The target is the bacterial hydrogenase assembly protein HupF.

Target sequence: MCLAIPAKVIELAQDMATVEVGGVHRRISTLMVPELELGDYVITHAGFALHKVQEDDALASLELLRELTEKVPQEGTGE

Starting antibody Fv, with its heavy chain (HC) and light chain (LC) each numbered sequentially: VH: QVQLQESGPGLVKPSETLSLTCTVSGSSVSSNMWHWVRQPPGKGLEGLGVIAPKDATKYNSALMSRVTISKDNSKSQVSLKMSSLTAADTAVYYCARFHVLEQPMVWGQGTTVTVSS VL: DIQMTQSPSSLSASLGDRVTISCSASQGEDLIVNWYQQKPDGTVKLLIYYASNLASGVPSRFSGSGSGTDYTLTISSLQPEDIATYYCQQILYPPGTFGGGTKLEIK

Modelled complex:
């Protein structure tokens, strides 16, 4: 079971899209979701967009992921 | 478990239209991507096109004016039509299922089509 | 359409040899590449999916690798039953494209 991480559509060209997650761009096929539009959020797997997700749900999921990957404490704290 | 069976005429005349049907059991037509592939005698495999769950299609650019792929979810069927046949279209024709989550591809047994006068 | 250039077109090797077949895409990144074996009787079998995953029931001597536009199929120790023609296929850029095939024979 994999965590579904939504990706934002930043470019569309016919049967392909460029999506962005955390600053990383990837090319995906839109053949399964032909109604996809710029700015939509999608769940992807194996290079395919599987389905759209609502923006609010996508942003909540991304915020949760960010919290789970929170950085270690700053250097210099005493005992 | 998933079974695909191609059916259609074995012999077709030049200039006519080929109609093939792929009958699907053990998998949903509506949730999969369906490919048609052919292999002329003594030659390699050639993809003809794909249809997606929401009916988006894309065809081999060399053949796209002559090829149509459709599906009928209620009959569990995927169909291929190819117009303006010539002898070069003689081949074994296969349907294949691709599911993004259930990789790998599943192939039908193939059906031989001969285009001859 | 993306072109898949497969090489060599034919190959002759001895039992036990390591065999490598390559497939190069005309464009694209992070392709979905499958490898197929076609036995002389015409039966087509999936060997590798998603570039490097071994399909169920396929012997571990088969492996796949690659990224970007360049992909390889490797047979680590050639066996008699490996006489076949091998095809790569990409399916990310629709409609999906096959390589020209590699006919493998045993010396």
């Amino acid at each position: 079971m994999c965590l579904a991480i939504p990706a934002k559509v930043i470019e569309l060209a016919q049967d392909m899209a460029t999506v962005e997650v955390g600053g990383v761009h990837r090319r995906i096929s839109t053949l399964m979701v032909p109604e996809l539009e710029l700015g939509d959020y999608v769940i992807t797997h194996a290079g395919f967009a599987l389905h759209k997700v609502q923006e609010d749900d996508a942003l909540a999921s991304l915020e949760l992921l960010r919290e789970l990957t929170e950085k270690v404490p700053q250097e210099g704290t005493g005992e | 478990q998933v079974q695909l069976q191609e059916s259609g005429p074995g012999l077709v005349k030049p200039s006519e239209t080929l109609s093939l049907t792929c009958t699907v059991s053990g998998s949903s037509v509506s949730s999969n991507m369906w490919h048609w592939v052919r292999q002329p005698p003594g030659k390699g495999l050639e993809g003809l096109g794909v249809i997606a769950p929401k009916d988006a299609t894309k065809y081999n650019s060399a053949l796209m004016s002559r090829v149509t792929i459709s599906k009928d979810n209620s009959k569990s069927q995927v169909s291929l039509k190819m117009s303006s046949l010539t002898a070069a279209d003689t081949a074994v024709y296969y349907c294949a299922r691709f599911h993004v989550l259930e990789q790998p591809m599943v192939w039908g047994q193939g059906t031989t089509v001969t285009v001859s006068s | 359409d993306i072109q898949m250039t497969q090489s060599p077109s034919s190959l002759s090797a001895s039992l036990g040899d390591r065999v490598t077949i390559s497939c190069s895409a005309s464009q694209g990144e992070d392709l979905i590449v499958n490898w197929y074996q076609q036995k002389p009787d015409g039966t087509v079998k999936l060997l590798i999916y998603y570039a490097s995953n071994l399909a169920s029931g396929v012997p571990s001597r088969f492996s796949g690798s690659g990224s970007g536009t360049d992909y390889t199929l490797t047979i680590s120790s050639l066996q008699p039953e490996d006489i076949a023609t091998y095809y790569c296929q990409q399916i990310l850029y629709p409609p999906g494209t096959f390589g020209g095939g590699t006919k493998l024979e045993i010396k």

All structures and binding effects described here are computed, and none has been measured.

## Variant 1: LC 93

The mutation Y to E at position 93, in LC CDR3, leaves predicted binding unchanged. Y93 rests against target M16, and so does the glutamate, which suggests that this contact does not need an aromatic ring. The starting design remains the reference, the best design so far, against which each variant is judged.

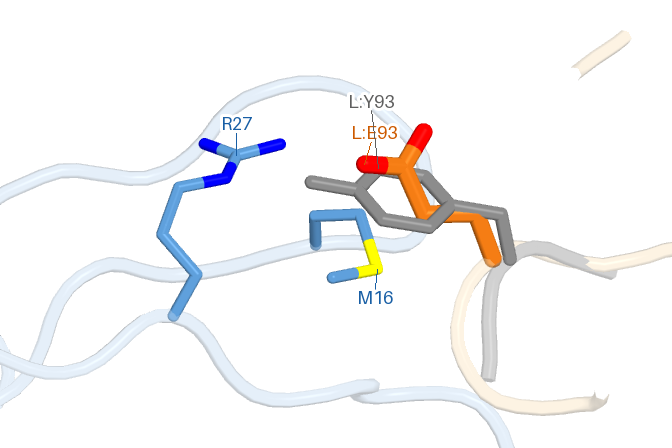
Y to E at LC position 93 beside target M16 and R27, with the old side chain gray, the new one orange and target residues blue. Each close-up shows one of several predicted models, with close polar atoms joined by dashes; some don't hold up in repeat predictions, and the text doesn't count them.

## Variant 2: HC 54 and 98

Two HC mutations come together, K to R at position 54 in CDR2 and F to Y at position 98 in CDR3, and predicted binding holds steady. Arginine preserves the salt bridge to target E35 but gives up the lysine's contact with P34. Tyrosine meets target F48 as phenylalanine does, while LC I32 loses target A46. Charge and aromatic packing survive, but neither mutation is kept.

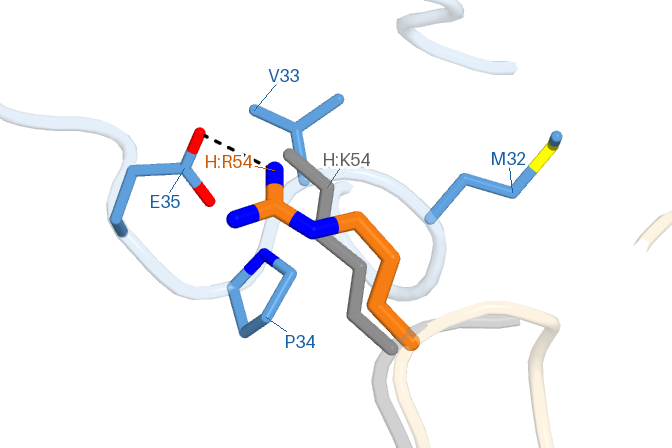
K to R at HC position 54, with target M32, V33, P34 and E35.

## Variant 3: HC 99 and 101

In HC CDR3, H to N at position 99 and L to I at position 101 together improve predicted binding. Neither residue at 99 touches the target consistently, and I101 lies against target H45 just as L101 does. The contacts therefore do not explain the gain, and this variant alone cannot assign it to either mutation. Both enter the reference.

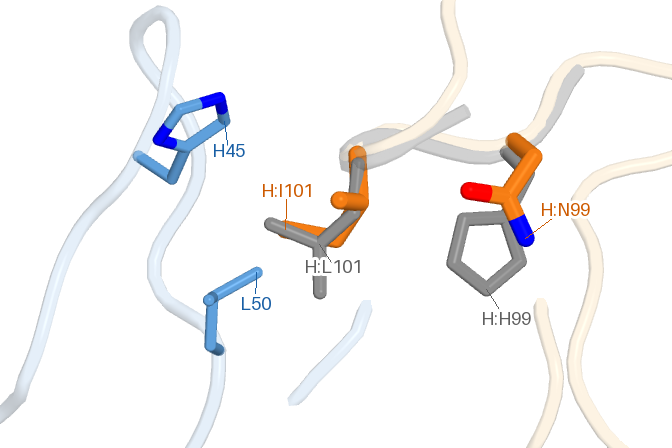
L to I at HC position 101 and H to N at HC position 99, with target H45 and L50.

## Variant 4: LC 32

Predicted binding is unchanged by I to L at position 32, in LC CDR1. Both isomers cover target A46 and F48, so moving the branch of this nonpolar side chain seems to matter little. HC V100 loses touch with target M32 at no evident net cost. The reference keeps I32.

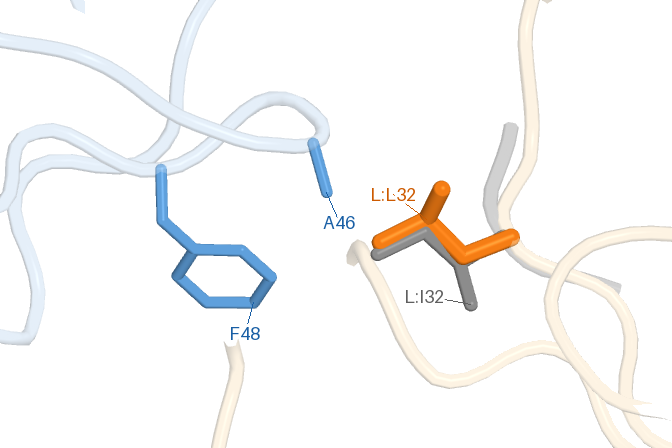
I to L at LC position 32, near target A46 and F48.

## Variant 5: HC 101 and LC 93

Pairing I to Q at HC position 101 with Y to I at LC position 93 makes no difference to predicted binding. Q101 only brushes target H45 and L50, whereas I101 sits firmly against H45. LC I93 maintains the contact with target M16, and LC L92 joins it there. Both positions appear tolerant, though opposing effects could cancel. Neither mutation is carried forward.

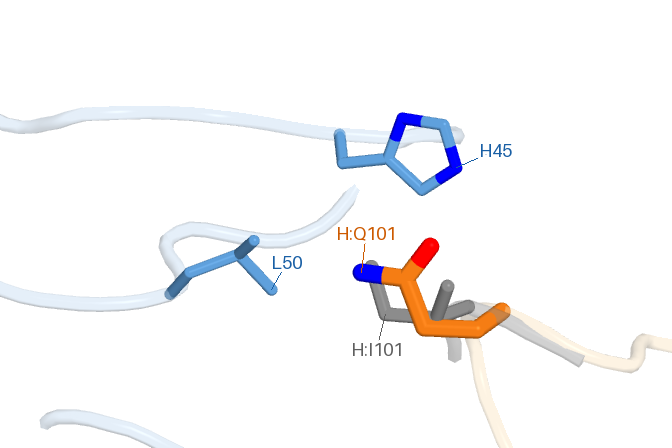
I to Q at HC position 101, near target H45 and L50.

## Variant 6: HC 33

With M to D at position 33, in HC CDR1, predicted binding is greatly reduced. The methionine nestles against target L31 and F48, whereas the aspartate cannot be placed reliably, so its contacts are uncertain. A short, charged side chain probably suits this hydrophobic patch poorly, since burying it means shedding water with no charged partner in return. M33 stays.

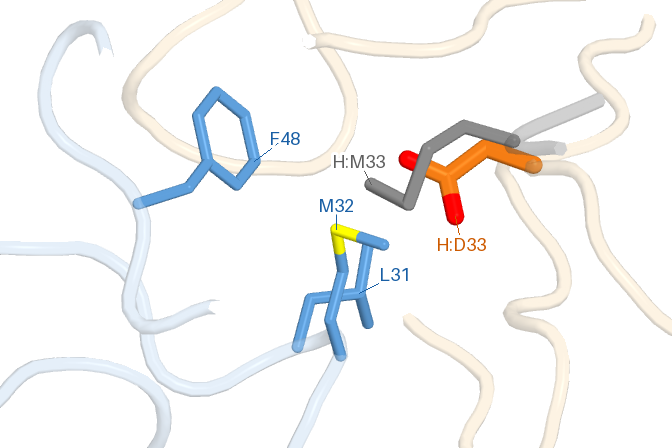
M to D at HC position 33, with target L31, M32 and F48.

## Variant 7: HC 101

Restoring the original residue, I to L at position 101 of the HC, leaves predicted binding where it is. Either side chain contacts target H45, while LC L92 trades target F48 for M16. Because N99 is still present, this comparison points to the HC 99 mutation as the likely source of the gain in variant 3, perhaps through an effect on loop shape. The reference retains I101.

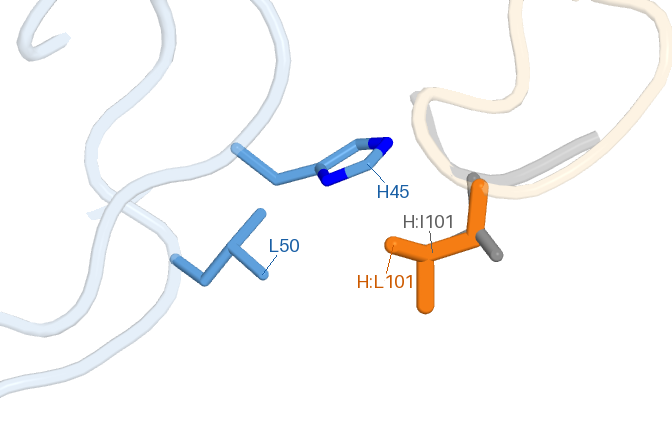
I to L at HC position 101, beside target H45 and L50.

## Variant 8: HC 101

The mutation I to P at position 101 of the HC reduces predicted binding. Proline only grazes target H45, which isoleucine contacts well. Weak contact may not be the whole reason, because the loosely placed glutamine is tolerated in variant 5. Proline also restricts the backbone and removes its amide hydrogen, which could disturb CDR3. It is not adopted.

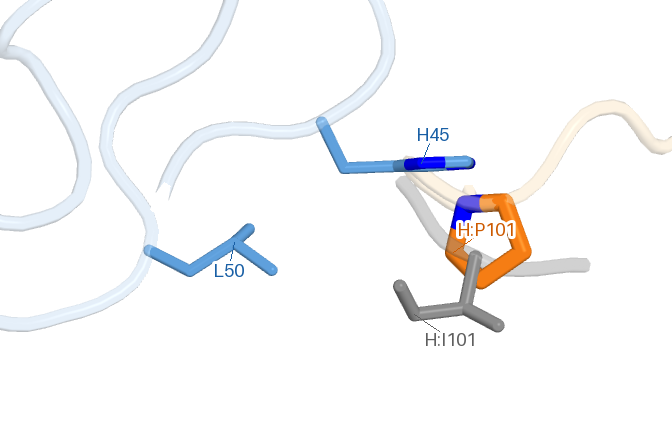
I to P at HC position 101, beside target H45 and L50.

## Variant 9: HC 53

Predicted binding is reduced by P to V at position 53, in HC CDR2. Both residues lie against target M32, and LC L92 even picks up target M16, so the contacts do not account for the loss. The proline ring may help hold this loop in a suitable shape. P53 remains.

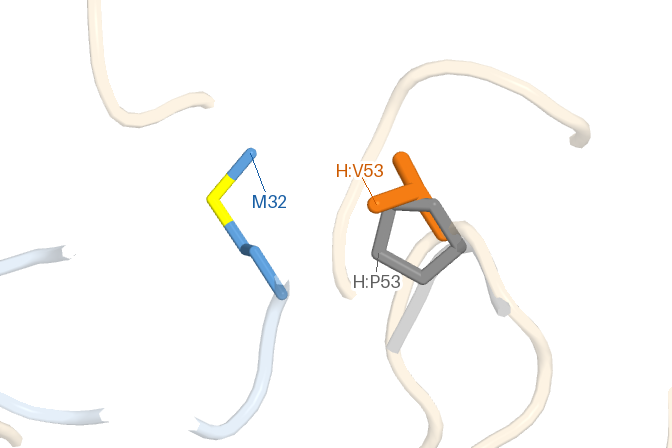
P to V at HC position 53, next to target M32.

## Variant 10: HC 58

For K to R at position 58, in HC CDR2, predicted binding is about the same. Like lysine, arginine lies against target D15 and forms a salt bridge with it. It also reaches target L31, and LC L92 gains target M16, without a net benefit. Either positive side chain seems adequate, and the reference keeps K58.

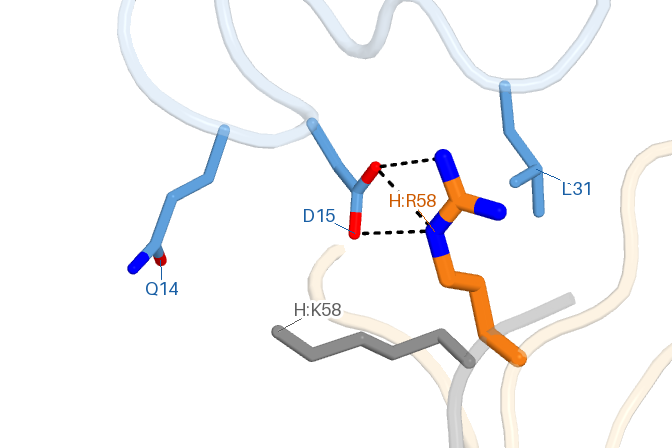
K to R at HC position 58, with target Q14, D15 and L31.

## Variant 11: HC 101 and LC 94

Combining I to V at HC position 101 with P to R at LC position 94, in CDR3, reduces predicted binding. V101 replaces firm contact with target H45 by glancing contacts with M1, H45 and L50. LC P94 rests on target D15 and L31, whereas R94 hardly reaches D15 and forms no salt bridge despite its opposite charge. Packing loosens at both sites, so either mutation could be responsible. Both are dropped.

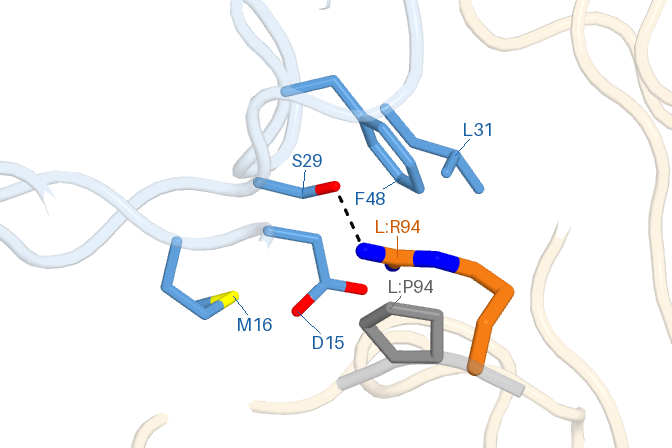
P to R at LC position 94, with target D15, M16, S29, L31 and F48.

## Variant 12: LC 32

The mutation I to T at position 32 of the LC improves predicted binding. In place of isoleucine's packing against target A46 and F48, threonine makes a hydrogen bond to the A46 backbone. Its hydroxyl offers something that neither isoleucine nor leucine can, which plausibly explains the gain.

Other contacts shift too. LC I91 takes up target F48, LC L92 moves from F48 to target M16 and I28, and HC V100 loses target M32. T32 joins the reference.

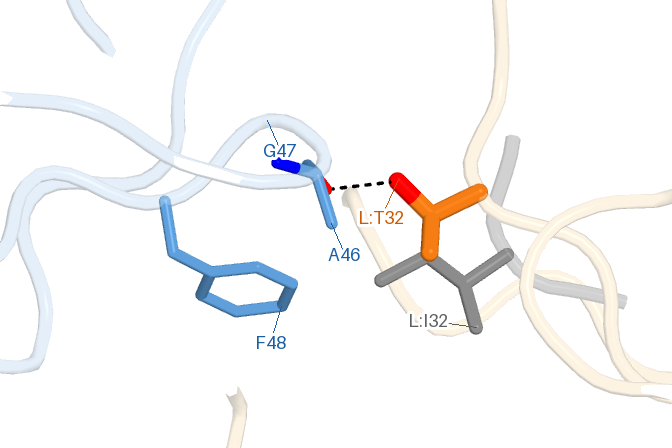
I to T at LC position 32, near target A46, G47 and F48.

## Variant 13: HC 54

Reversing a charge, K to E at position 54 of the HC, reduces predicted binding. Glutamate still touches target P34, but the salt bridge to E35 disappears, and an acid near that acidic residue is probably unfavorable. Elsewhere, HC K58 gains target L31 and LC L92 loses target I28. K54 is retained.

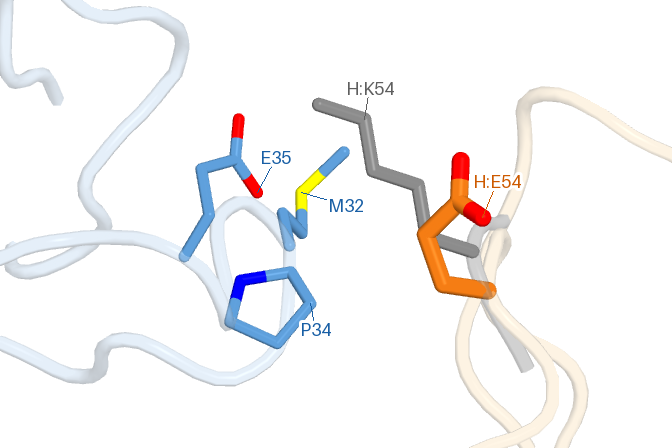
K to E at HC position 54, with target M32, P34 and E35.

## Variant 14: HC 101

On its own, I to Q at position 101 of the HC leaves predicted binding unchanged. In this reference, glutamine matches isoleucine's contact with target H45 and extends to L50. The position evidently accepts a polar side chain as well as an aliphatic one. I101 stays.

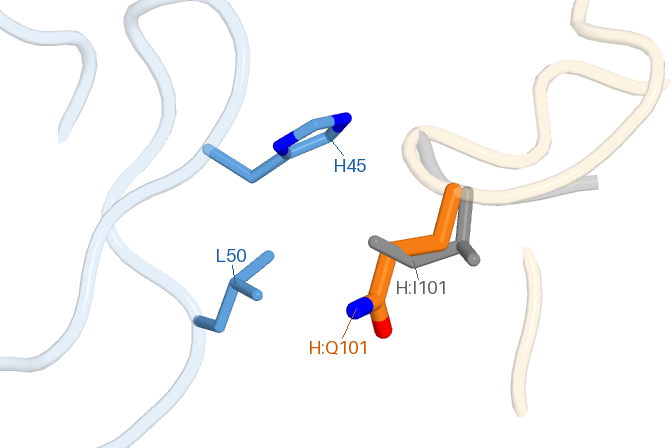
I to Q at HC position 101, with target H45 and L50.

## Variant 15: HC 100 and LC 93

Predicted binding is greatly reduced when V to H at HC position 100 accompanies Y to D at LC position 93. V100, in CDR3, fits against target H45, F48 and L50. Histidine keeps H45 and L50 and adds a backbone hydrogen bond with H45, but loses F48. LC D93 gives up target M16 and brings its negative charge close to target D15.

HC I101 and LC I91 and P94 also lose target contacts, although HC K58 gains L31. Poorer packing and charge repulsion could each contribute, and the two mutations cannot be separated here. Neither is kept.

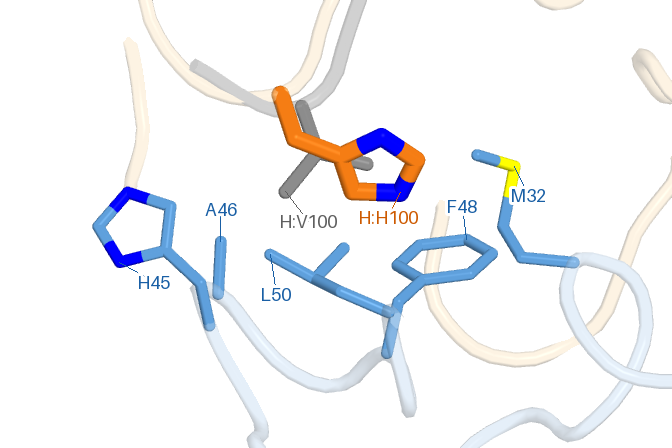
V to H at HC position 100, with target M32, H45, A46, F48 and L50.

## Variant 16: HC 54

With K to D at position 54 of the HC, predicted binding is reduced. Aspartate, like glutamate, touches target P34 but cannot form the salt bridge to E35. Other contacts rearrange, with target F48 losing HC M33 and gaining LC T32 and L92. The shared result for both acids suggests that positive charge is what counts here, and K54 remains.

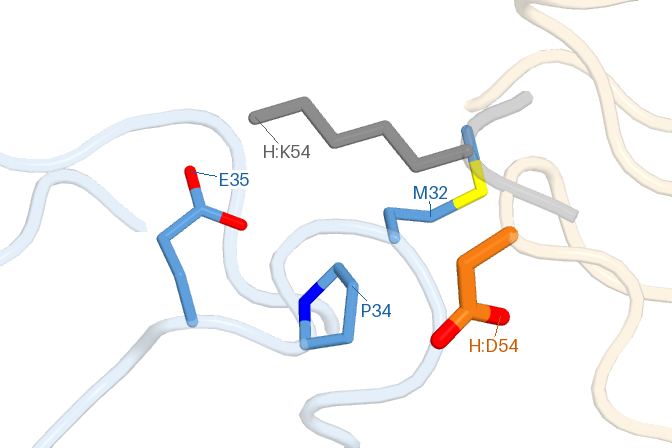
K to D at HC position 54, with target M32, P34 and E35.

## Variant 17: LC 94

Predicted binding is improved by P to L at position 94 of the LC. Proline contacts target D15 and L31, while leucine leaves D15 and spans L31 and F48. HC A56 and K58 also gain target L31, and LC T32 gains F48. The larger nonpolar side chain probably fills out the hydrophobic center of the interface. L94 is carried forward.

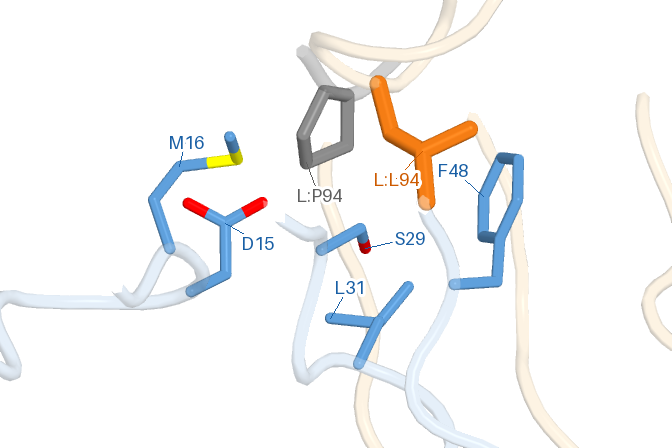
P to L at LC position 94, with target D15, M16, S29, L31 and F48.

## What HupF wants from a binder

The best design overall is variant 17, which carries HC N99 and I101 with LC T32 and L94. Its predicted binding is greatly improved over the start, and its interface is modelled with confidence.

Final sequence: VH: QVQLQESGPGLVKPSETLSLTCTVSGSSVSSNMWHWVRQPPGKGLEGLGVIAPKDATKYNSALMSRVTISKDNSKSQVSLKMSSLTAADTAVYYCARFNVIEQPMVWGQGTTVTVSS VL: DIQMTQSPSSLSASLGDRVTISCSASQGEDLTVNWYQQKPDGTVKLLIYYASNLASGVPSRFSGSGSGTDYTLTISSLQPEDIATYYCQQILYLPGTFGGGTKLEIK

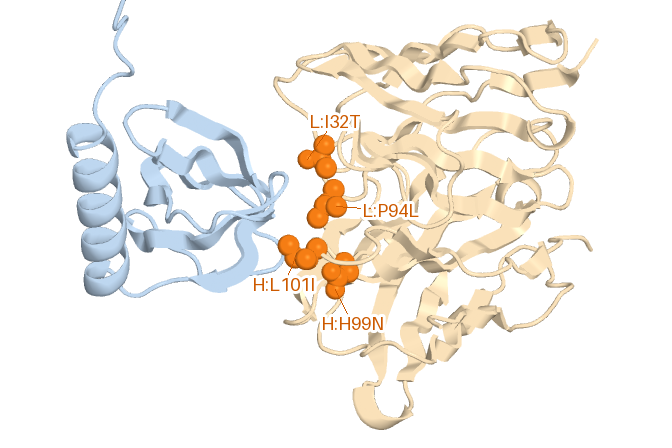
The whole final complex, with the target pale blue, the binder pale orange and side chains that differ from the start as orange spheres.

The predictions favor nonpolar cover over target L31, M32 and F48. HC M33, P53, F98 and V100 and LC I91 and L94 supply much of it. Around this core they favor a small hydrogen-bonding residue at LC 32 for the target A46 backbone, and positive side chains at HC 54 and 58 for target E35 and D15. Asparagine appears preferable to histidine at HC 99, although it makes no steady contact.

There is more freedom at HC 101, where isoleucine, leucine and glutamine all serve against target H45, and at LC 93, where tyrosine, glutamate and probably isoleucine serve against target M16.

The predictions disfavor aspartate at HC 33 above all among single mutations, followed by acids at HC 54, valine at HC 53 and proline at HC 101. HC H100 with LC D93, and HC V101 with LC R94, are best avoided as pairs, since their individual effects remain unknown.